# Side-chain changes in a minibinder against UPF0102 protein A2218_11480

Target, UPF0102 protein A2218_11480 from unclassified Elusimicrobiota (possibly one domain of it): MSSSDLGRLAEDKAAEYLKTLGYKILDLRWGCPLGELDIVASEGGTMVFVEVRSRSSSSYGFPSETVTKKKQAKVIKAALSYLKAKNLKPEELRFDVIGFTGGAGEPEHIINAFEAGGYTF

Starting binder, 70 residues: QLDSLTVTFRGKTIDLSKANKLQEITVPKNGSDDKESWLVLADFDEDSDTATVYFIGNDGTVIEEIVELQ

The predicted pose of the binder on its target:
Amino acid sequence: MSSSDLGRLAEDKAAEYLKTLGYKILDLRWGCPLGELDIVASEGGTMVFVEVRSRSSSSYGFPSETVTKKKQAKVIKAALSYLKAKNLKPEELRFDVIGFTGGAGEPEHIINAFEAGGYTF
Amino acid sequence: QLDSLTVTFRGKTIDLSKANKLQEITVPKNGSDDKESWLVLADFDEDSDTATVYFIGNDGTVIEEIVELQ
Repeated sequence: MSSSDLGRLAEDKAAEYLKTLGYKILDLRWGCPLGELDIVASEGGTMVFVEVRSRSSSSYGFPSETVTKKKQAKVIKAALSYLKAKNLKPEELRFDVIGFTGGAGEPEHIINAFEAGGYTF
Repeated sequence: QLDSLTVTFRGKTIDLSKANKLQEITVPKNGSDDKESWLVLADFDEDSDTATVYFIGNDGTVIEEIVELQ
């Protein structure tokens, strides 16, 4: 199974997990020139952009709950592009991370893992 | 001093800064009476005196410009 297949599987598992929590899944694997969005969802009136991470083993320098500032910037820009393309102006935005280690069990879900930083209307 | 920039897009002058990296602007659509909106955002490079400015249209079109800061 290729690395892209494993990433798609993790994204699908994360989307199903979010559905069990009552989230509405709006889009999966949405892309634009500025970046990619793994999952776009809503929880109540909040639009939630979810970055999905997976790894086959533990590592000292790569904790599942940490997204680099460079990656955060790409996700934020992709989210703005998504809102523009869909003509959406939600009252609140949130960026979450869902991480899987070793494939089995429930994911680690980090709510509000990073903020939009300087990109506000 | 290197926290801001000015760009021109379709006749509009746009000022962006590290504190305000995003604006929405309205420009005429292809010489018609209709108007269209664009997002304008700046990605400041921490290691150089440049920023990348993105112009994002309603259909997801992205135009990119690299700008040297003053």

The target site comprised helical residues K77, L80, S81 and K84, and loop residues P33, L34, K89, G118, Y119 and F121. In the starting design, binder L22, L39 and L41 covered the hydrophobic patch of target L80, Y119 and F121, while E24, S37, D43 and N58 engaged the nearby lysines. Binder Y54, I56 and V62 rested against target L34.

All structures and outcomes were computed predictions, not measurements. Each trial was built on and compared with the running best, initially the starting design.

## Trial 1: A19M

A19M lowered predicted affinity for the target. Binder A19, in a loop, had grazed target G118, whereas methionine made no lasting contact. The hydrogen bond from the backbone of binder A42 to target Y119 also disappeared, which may explain the decline. The change was dropped.

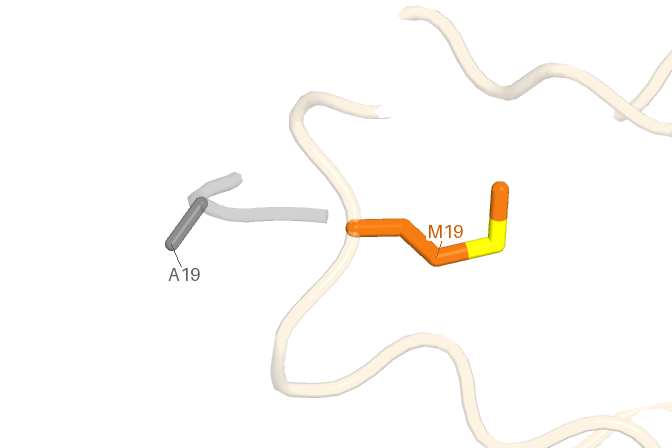
A19M, with the old binder laid onto the new pose and no target residue near enough to draw; close-ups show old side chains in gray, new ones in orange and target residues in blue. The close-ups each come from a single predicted structure, whose polar contacts are dashed; the discussion ignores those that don't recur across predictions.

## Trial 2: E24D+G57Y

Against the running best, the E24D+G57Y variant was predicted to bind much more weakly. On strand 3, binder E24 had formed salt bridges with target K84 and K89. Aspartate, one methylene shorter, reached only K84. Position 57, on strand 5, only brushed K84 as either glycine or tyrosine.

Binder K21, L22 and L41 also lost their packing against target Y119, while N20 picked it up and K21 and L22 engaged target T120. Both this shift and the lost salt bridge plausibly mattered, but the changes were not tested separately. Neither was kept.

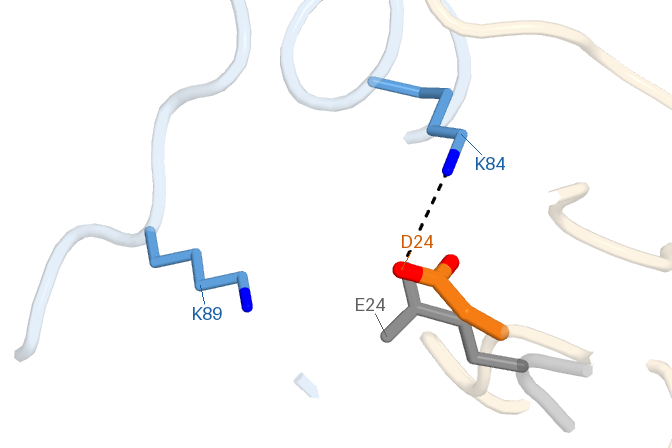
E24D with target K84 and K89.

## Trial 3: K21S+E24Q+N58S

With K21S+E24Q+N58S, the binder was expected to bind far less tightly, and no reliable bound structure emerged. Binder K21 had lain against target Y119, E24 had paired with K84 and K89, and loop residue N58 had hydrogen-bonded to K84. The changes shortened the side chains at 21 and 58 and removed the charge at 24, so any of them could have contributed. All were discarded.

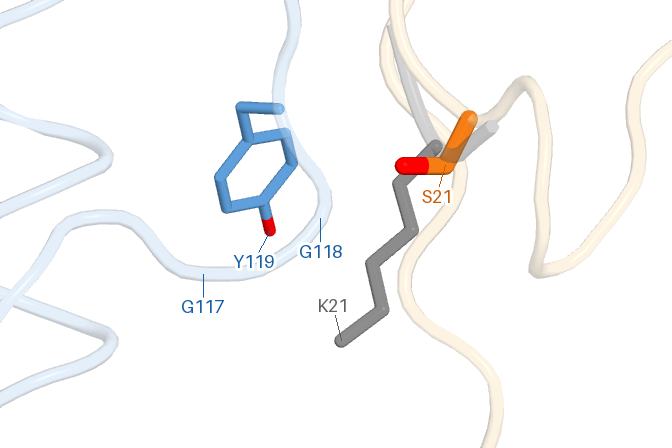
K21S with target G117, G118 and Y119.

## Trial 4: K21L

Carrying K21L, the binder formed a stronger predicted interaction than the running best. Lysine in this loop had contacted target Y119 and shared a backbone hydrogen bond with G118. Leucine lacked that bond but packed against both residues. A branched, uncharged side chain probably suited the aromatic ring and neighboring glycine better. The variant became the running best.

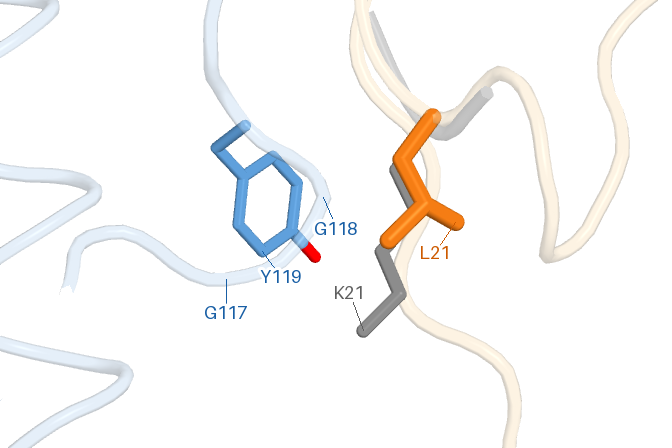
K21L with target G117, G118 and Y119.

## Trial 5: L21F

L21F sharply reduced predicted affinity. Phenylalanine still touched target Y119 but no longer packed against G118. Binder L39 also lost contact with target K84, and A42 lost its backbone hydrogen bond to Y119. The rigid ring may have disturbed the seating of strand 4, suggesting that shape mattered here as well as hydrophobicity. L21 was retained.

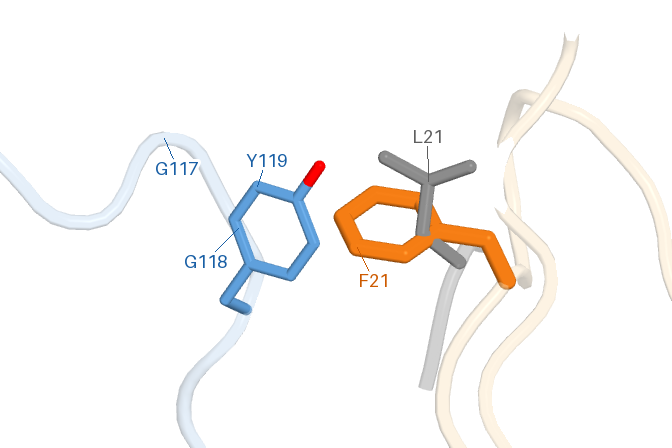
L21F with target G117, G118 and Y119.

## Trial 6: L22A+T26I+S48T

The L22A+T26I+S48T variant was modelled as a tighter binder than the running best. On strand 3, binder L22 had contacted target L80, Y119 and F121, and alanine kept only the aromatic partners. Position 26 on the same strand and loop position 48 made no persistent target contact before or after.

Binder L21 regained the backbone hydrogen bond with target G118, while I56 lost contact with S81 and K84. A smaller residue at 22 may have let the adjacent backbone settle, although this trial could not apportion the gain. All three changes were carried forward.

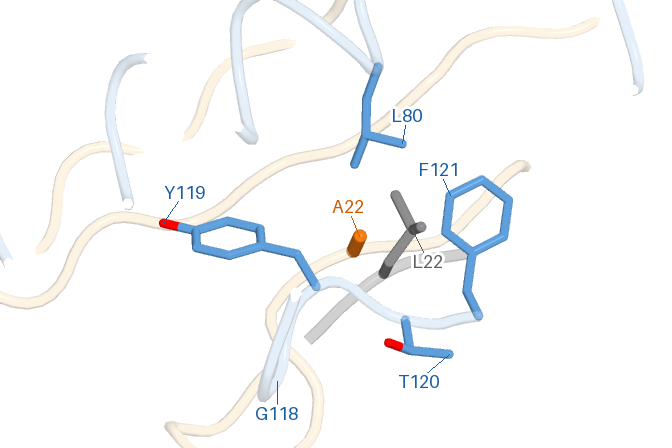
L22A with target L80, G118, Y119, T120 and F121.

## Trial 7: W38L

With W38L, the binder was predicted to hold the target less tightly. Both side chains at this strand 4 position had only marginal contact with target K84, so the contacts did not explain the result. Tryptophan may have supported the binder's own fold, and it was retained.

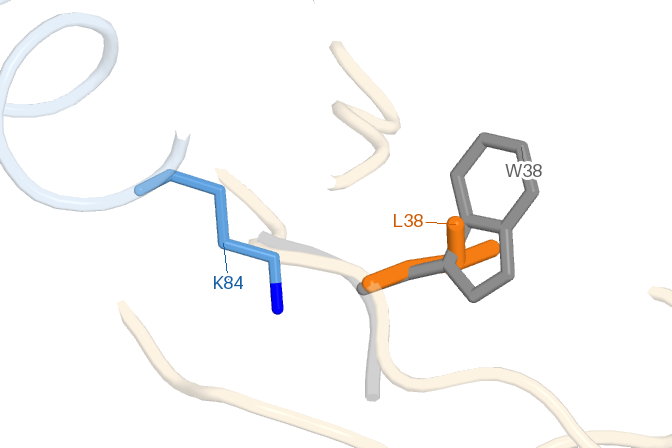
W38L with target K84.

## Trial 8: N30P

Carrying N30P, the binder roughly matched the running best in predicted binding strength. Neither residue engaged the target consistently, and the loop apparently tolerated proline's restricted backbone. The change was not adopted.

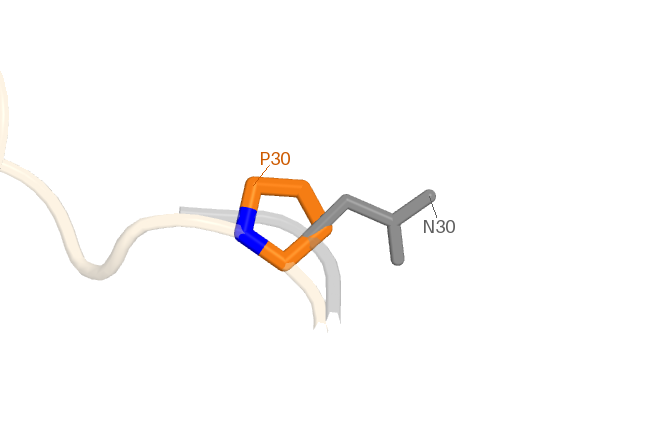
N30P, with no target residue near enough to draw.

## Trial 9: A19E+G57D

A19E+G57D improved predicted affinity. As before, binder position 19 only grazed target G118, and position 57 only grazed K84, so direct contacts did not account for the gain. The added negative charge may have complemented the lysine-rich site at longer range, but neither change was tested alone. The variant became the running best.

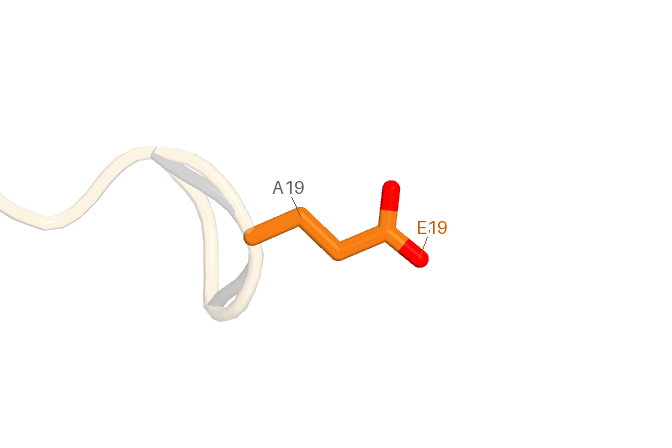
A19E, with no target residue near enough to draw.

## Trial 10: K18F+L21N+L39Y

Relative to the running best, the K18F+L21N+L39Y variant was computed to bind much more weakly, and its placement on the target was uncertain. Binder loop residue K18 had been peripheral, near target G118. However, L21 had packed against G118 and Y119, and L39, on strand 4, against L80, K84 and F121. A polar amide at 21 or a bulky phenol at 39 could have disrupted this packing, though their effects were not separable. None of the changes was kept.

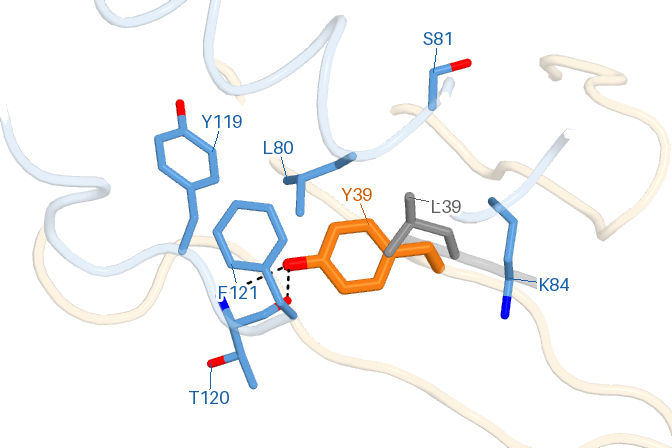
L39Y with target L80, S81, K84, Y119, T120 and F121.

## Trial 11: L39G

With L39G, the binder's predicted hold on the target was far weaker. Leucine had fitted against target L80, F121 and K84, while glycine lost L80 and scarcely reached the others. Binder L41 gained contact with F121 without making up the deficit. Removing the side chain probably left a hydrophobic gap, and glycine may also have loosened the strand. L39 stayed.

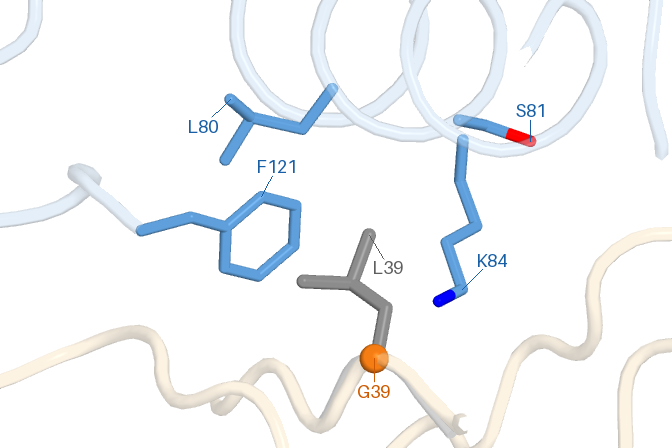
L39G with target L80, S81, K84 and F121.

## Trial 12: L21R+A22L+N30K

Carrying L21R+A22L+N30K, the binder formed a much weaker predicted interaction than the running best. Binder R21 preserved leucine's packing against target G118 and Y119 and its backbone hydrogen bond. L22 added target L80 and T120 to alanine's partners, and position 30 remained off the interface.

Lost contacts therefore did not explain the decline. Crowding at 22 was one possibility, and added positive charge facing a lysine-rich site was another. The changes were discarded.

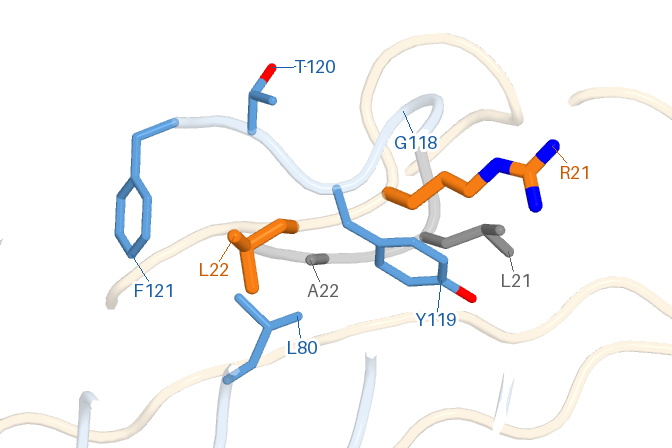
A22L and L21R with target L80, G118, Y119, T120 and F121.

## Trial 13: A22I

A22I caused a large fall in predicted affinity. Isoleucine kept alanine's contacts with target Y119 and F121 and extended to L80. Because the change stood alone, it showed that touching more of the target could still be unfavorable. The branched side chain may have been too bulky for a close fit. A22 was retained.

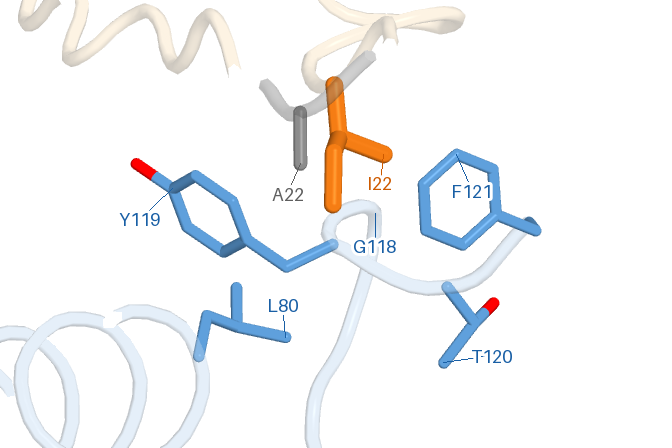
A22I with target L80, G118, Y119, T120 and F121.

## Trial 14: Q23M

The Q23M variant and the running best were predicted to bind about equally well. On strand 3, both glutamine and methionine made only glancing contact with target F121, which probably left little to gain from greater hydrophobicity. Q23 remained.

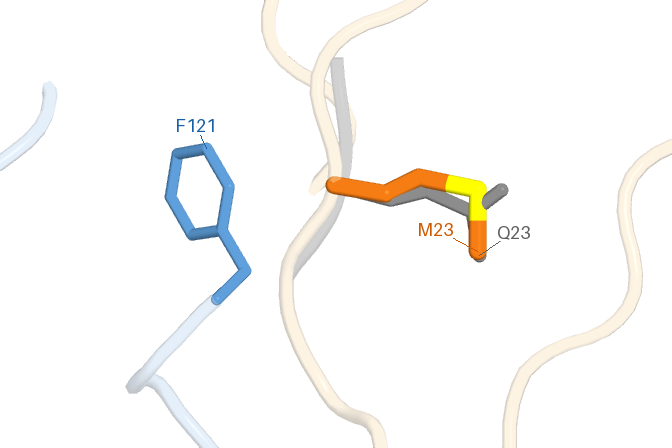
Q23M with target F121.

## Trial 15: A22L

With A22L, the binder was expected to bind far less tightly. The restored leucine reached target L80 and T120 in addition to Y119 and F121, while binder V62, on strand 6, lost contact with target L34.

Together with A22I, this suggested that bulk at 22 hindered the overall fit. It also supported a role for L22A in trial 6 and showed that A22L alone could produce a large decline like that in trial 12. Alanine was kept.

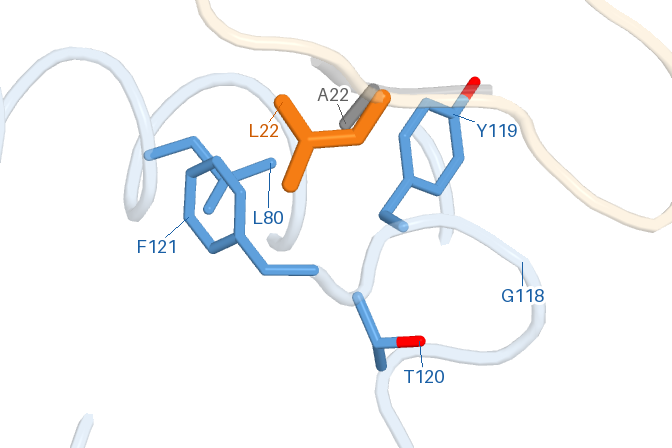
A22L with target L80, G118, Y119, T120 and F121.

## Trial 16: L21R+S37A

Carrying L21R+S37A, the binder fell far below the running best in predicted binding strength. Binder R21 again preserved the contacts with target G118 and Y119. On strand 4, A37 kept the backbone hydrogen bond to target K84 but lacked serine's side-chain bond. Binder L41 also lost its packing against Y119.

The missing hydroxyl, the added positive charge or both could have been responsible, since neither change was isolated. Both were dropped.

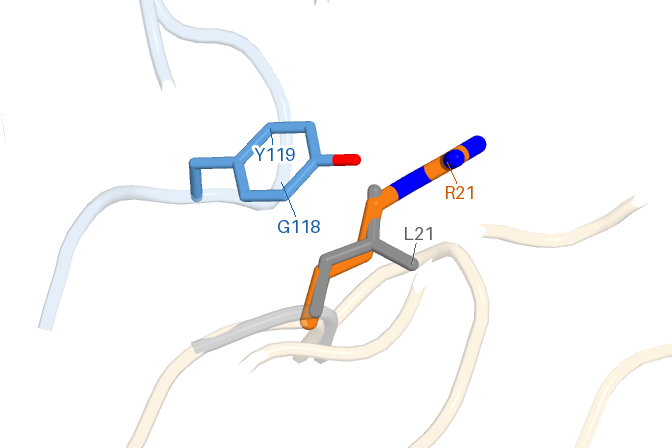
L21R with target G118 and Y119.

## Trial 17: L41F+D43Y+I56R

L41F+D43Y+I56R greatly worsened predicted affinity and left no dependable binding arrangement. On strand 4, binder L41 had packed against target K77 and Y119, and D43 had formed a salt bridge with K77. On strand 5, I56 had rested against target L34. The changes enlarged a packed side chain, removed an acid and put a charge at a hydrophobic contact. Any of these could have been costly, and none was kept.

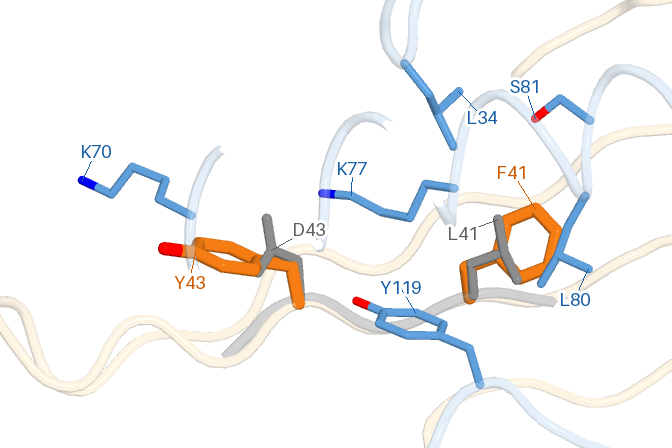
L41F and D43Y, with the variant laid onto the earlier design's pose, beside target L34, K70, K77, L80, S81 and Y119.

## Final design

The best design overall came from trial 9 and carried A19E+K21L+L22A+T26I+S48T+G57D. It was predicted to bind far better than the starting design, and its interface was modelled with confidence.

Final sequence: QLDSLTVTFRGKTIDLSKENLAQEIIVPKNGSDDKESWLVLADFDEDTDTATVYFIDNDGTVIEEIVELQ

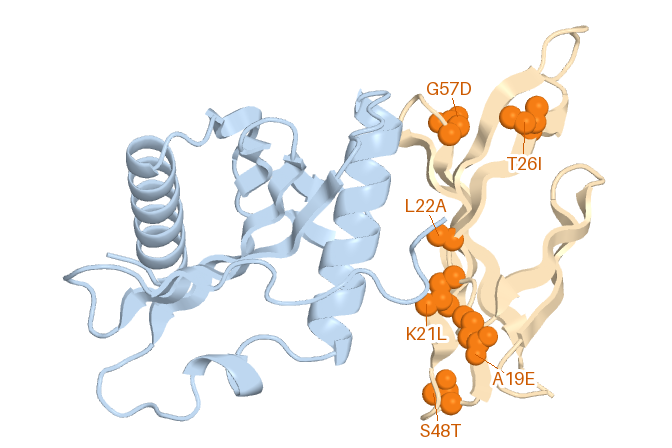
The final complex, with the target in pale blue, the binder in pale orange and side chains that differ from the start as orange spheres.

## What the predictions favored

At the hydrophobic patch, the predictions favored closely sized aliphatic side chains. Binder L21 lay against target G118 and Y119, the small A22 against Y119 and F121, and L39 against L80, K84 and F121. Single changes supported these choices most directly: lysine or phenylalanine at 21, leucine or isoleucine at 22, and glycine at 39 all gave weaker predicted binding.

Around the target's lysines, the favored design offered acids and hydrogen-bonding groups: binder E24 for K84 and K89, D43 for K77, and S37 and N58 for K84. Binder L41 packed against target K77 and Y119, and Y54, I56 and V62 covered L34. Evidence for these side chains was less direct, because they were changed only in combination or not at all. Backbone hydrogen bonds from binder L21 to target G118 and from A42 to Y119 completed the interface.

At the margins, the predictions favored keeping binder W38 and the E19 and D57 pair, and were indifferent to the single changes at 23 and 30. They argued against adding bulk at 22 or emptying position 39 and, more tentatively, against removing acids or adding positive charge near this site.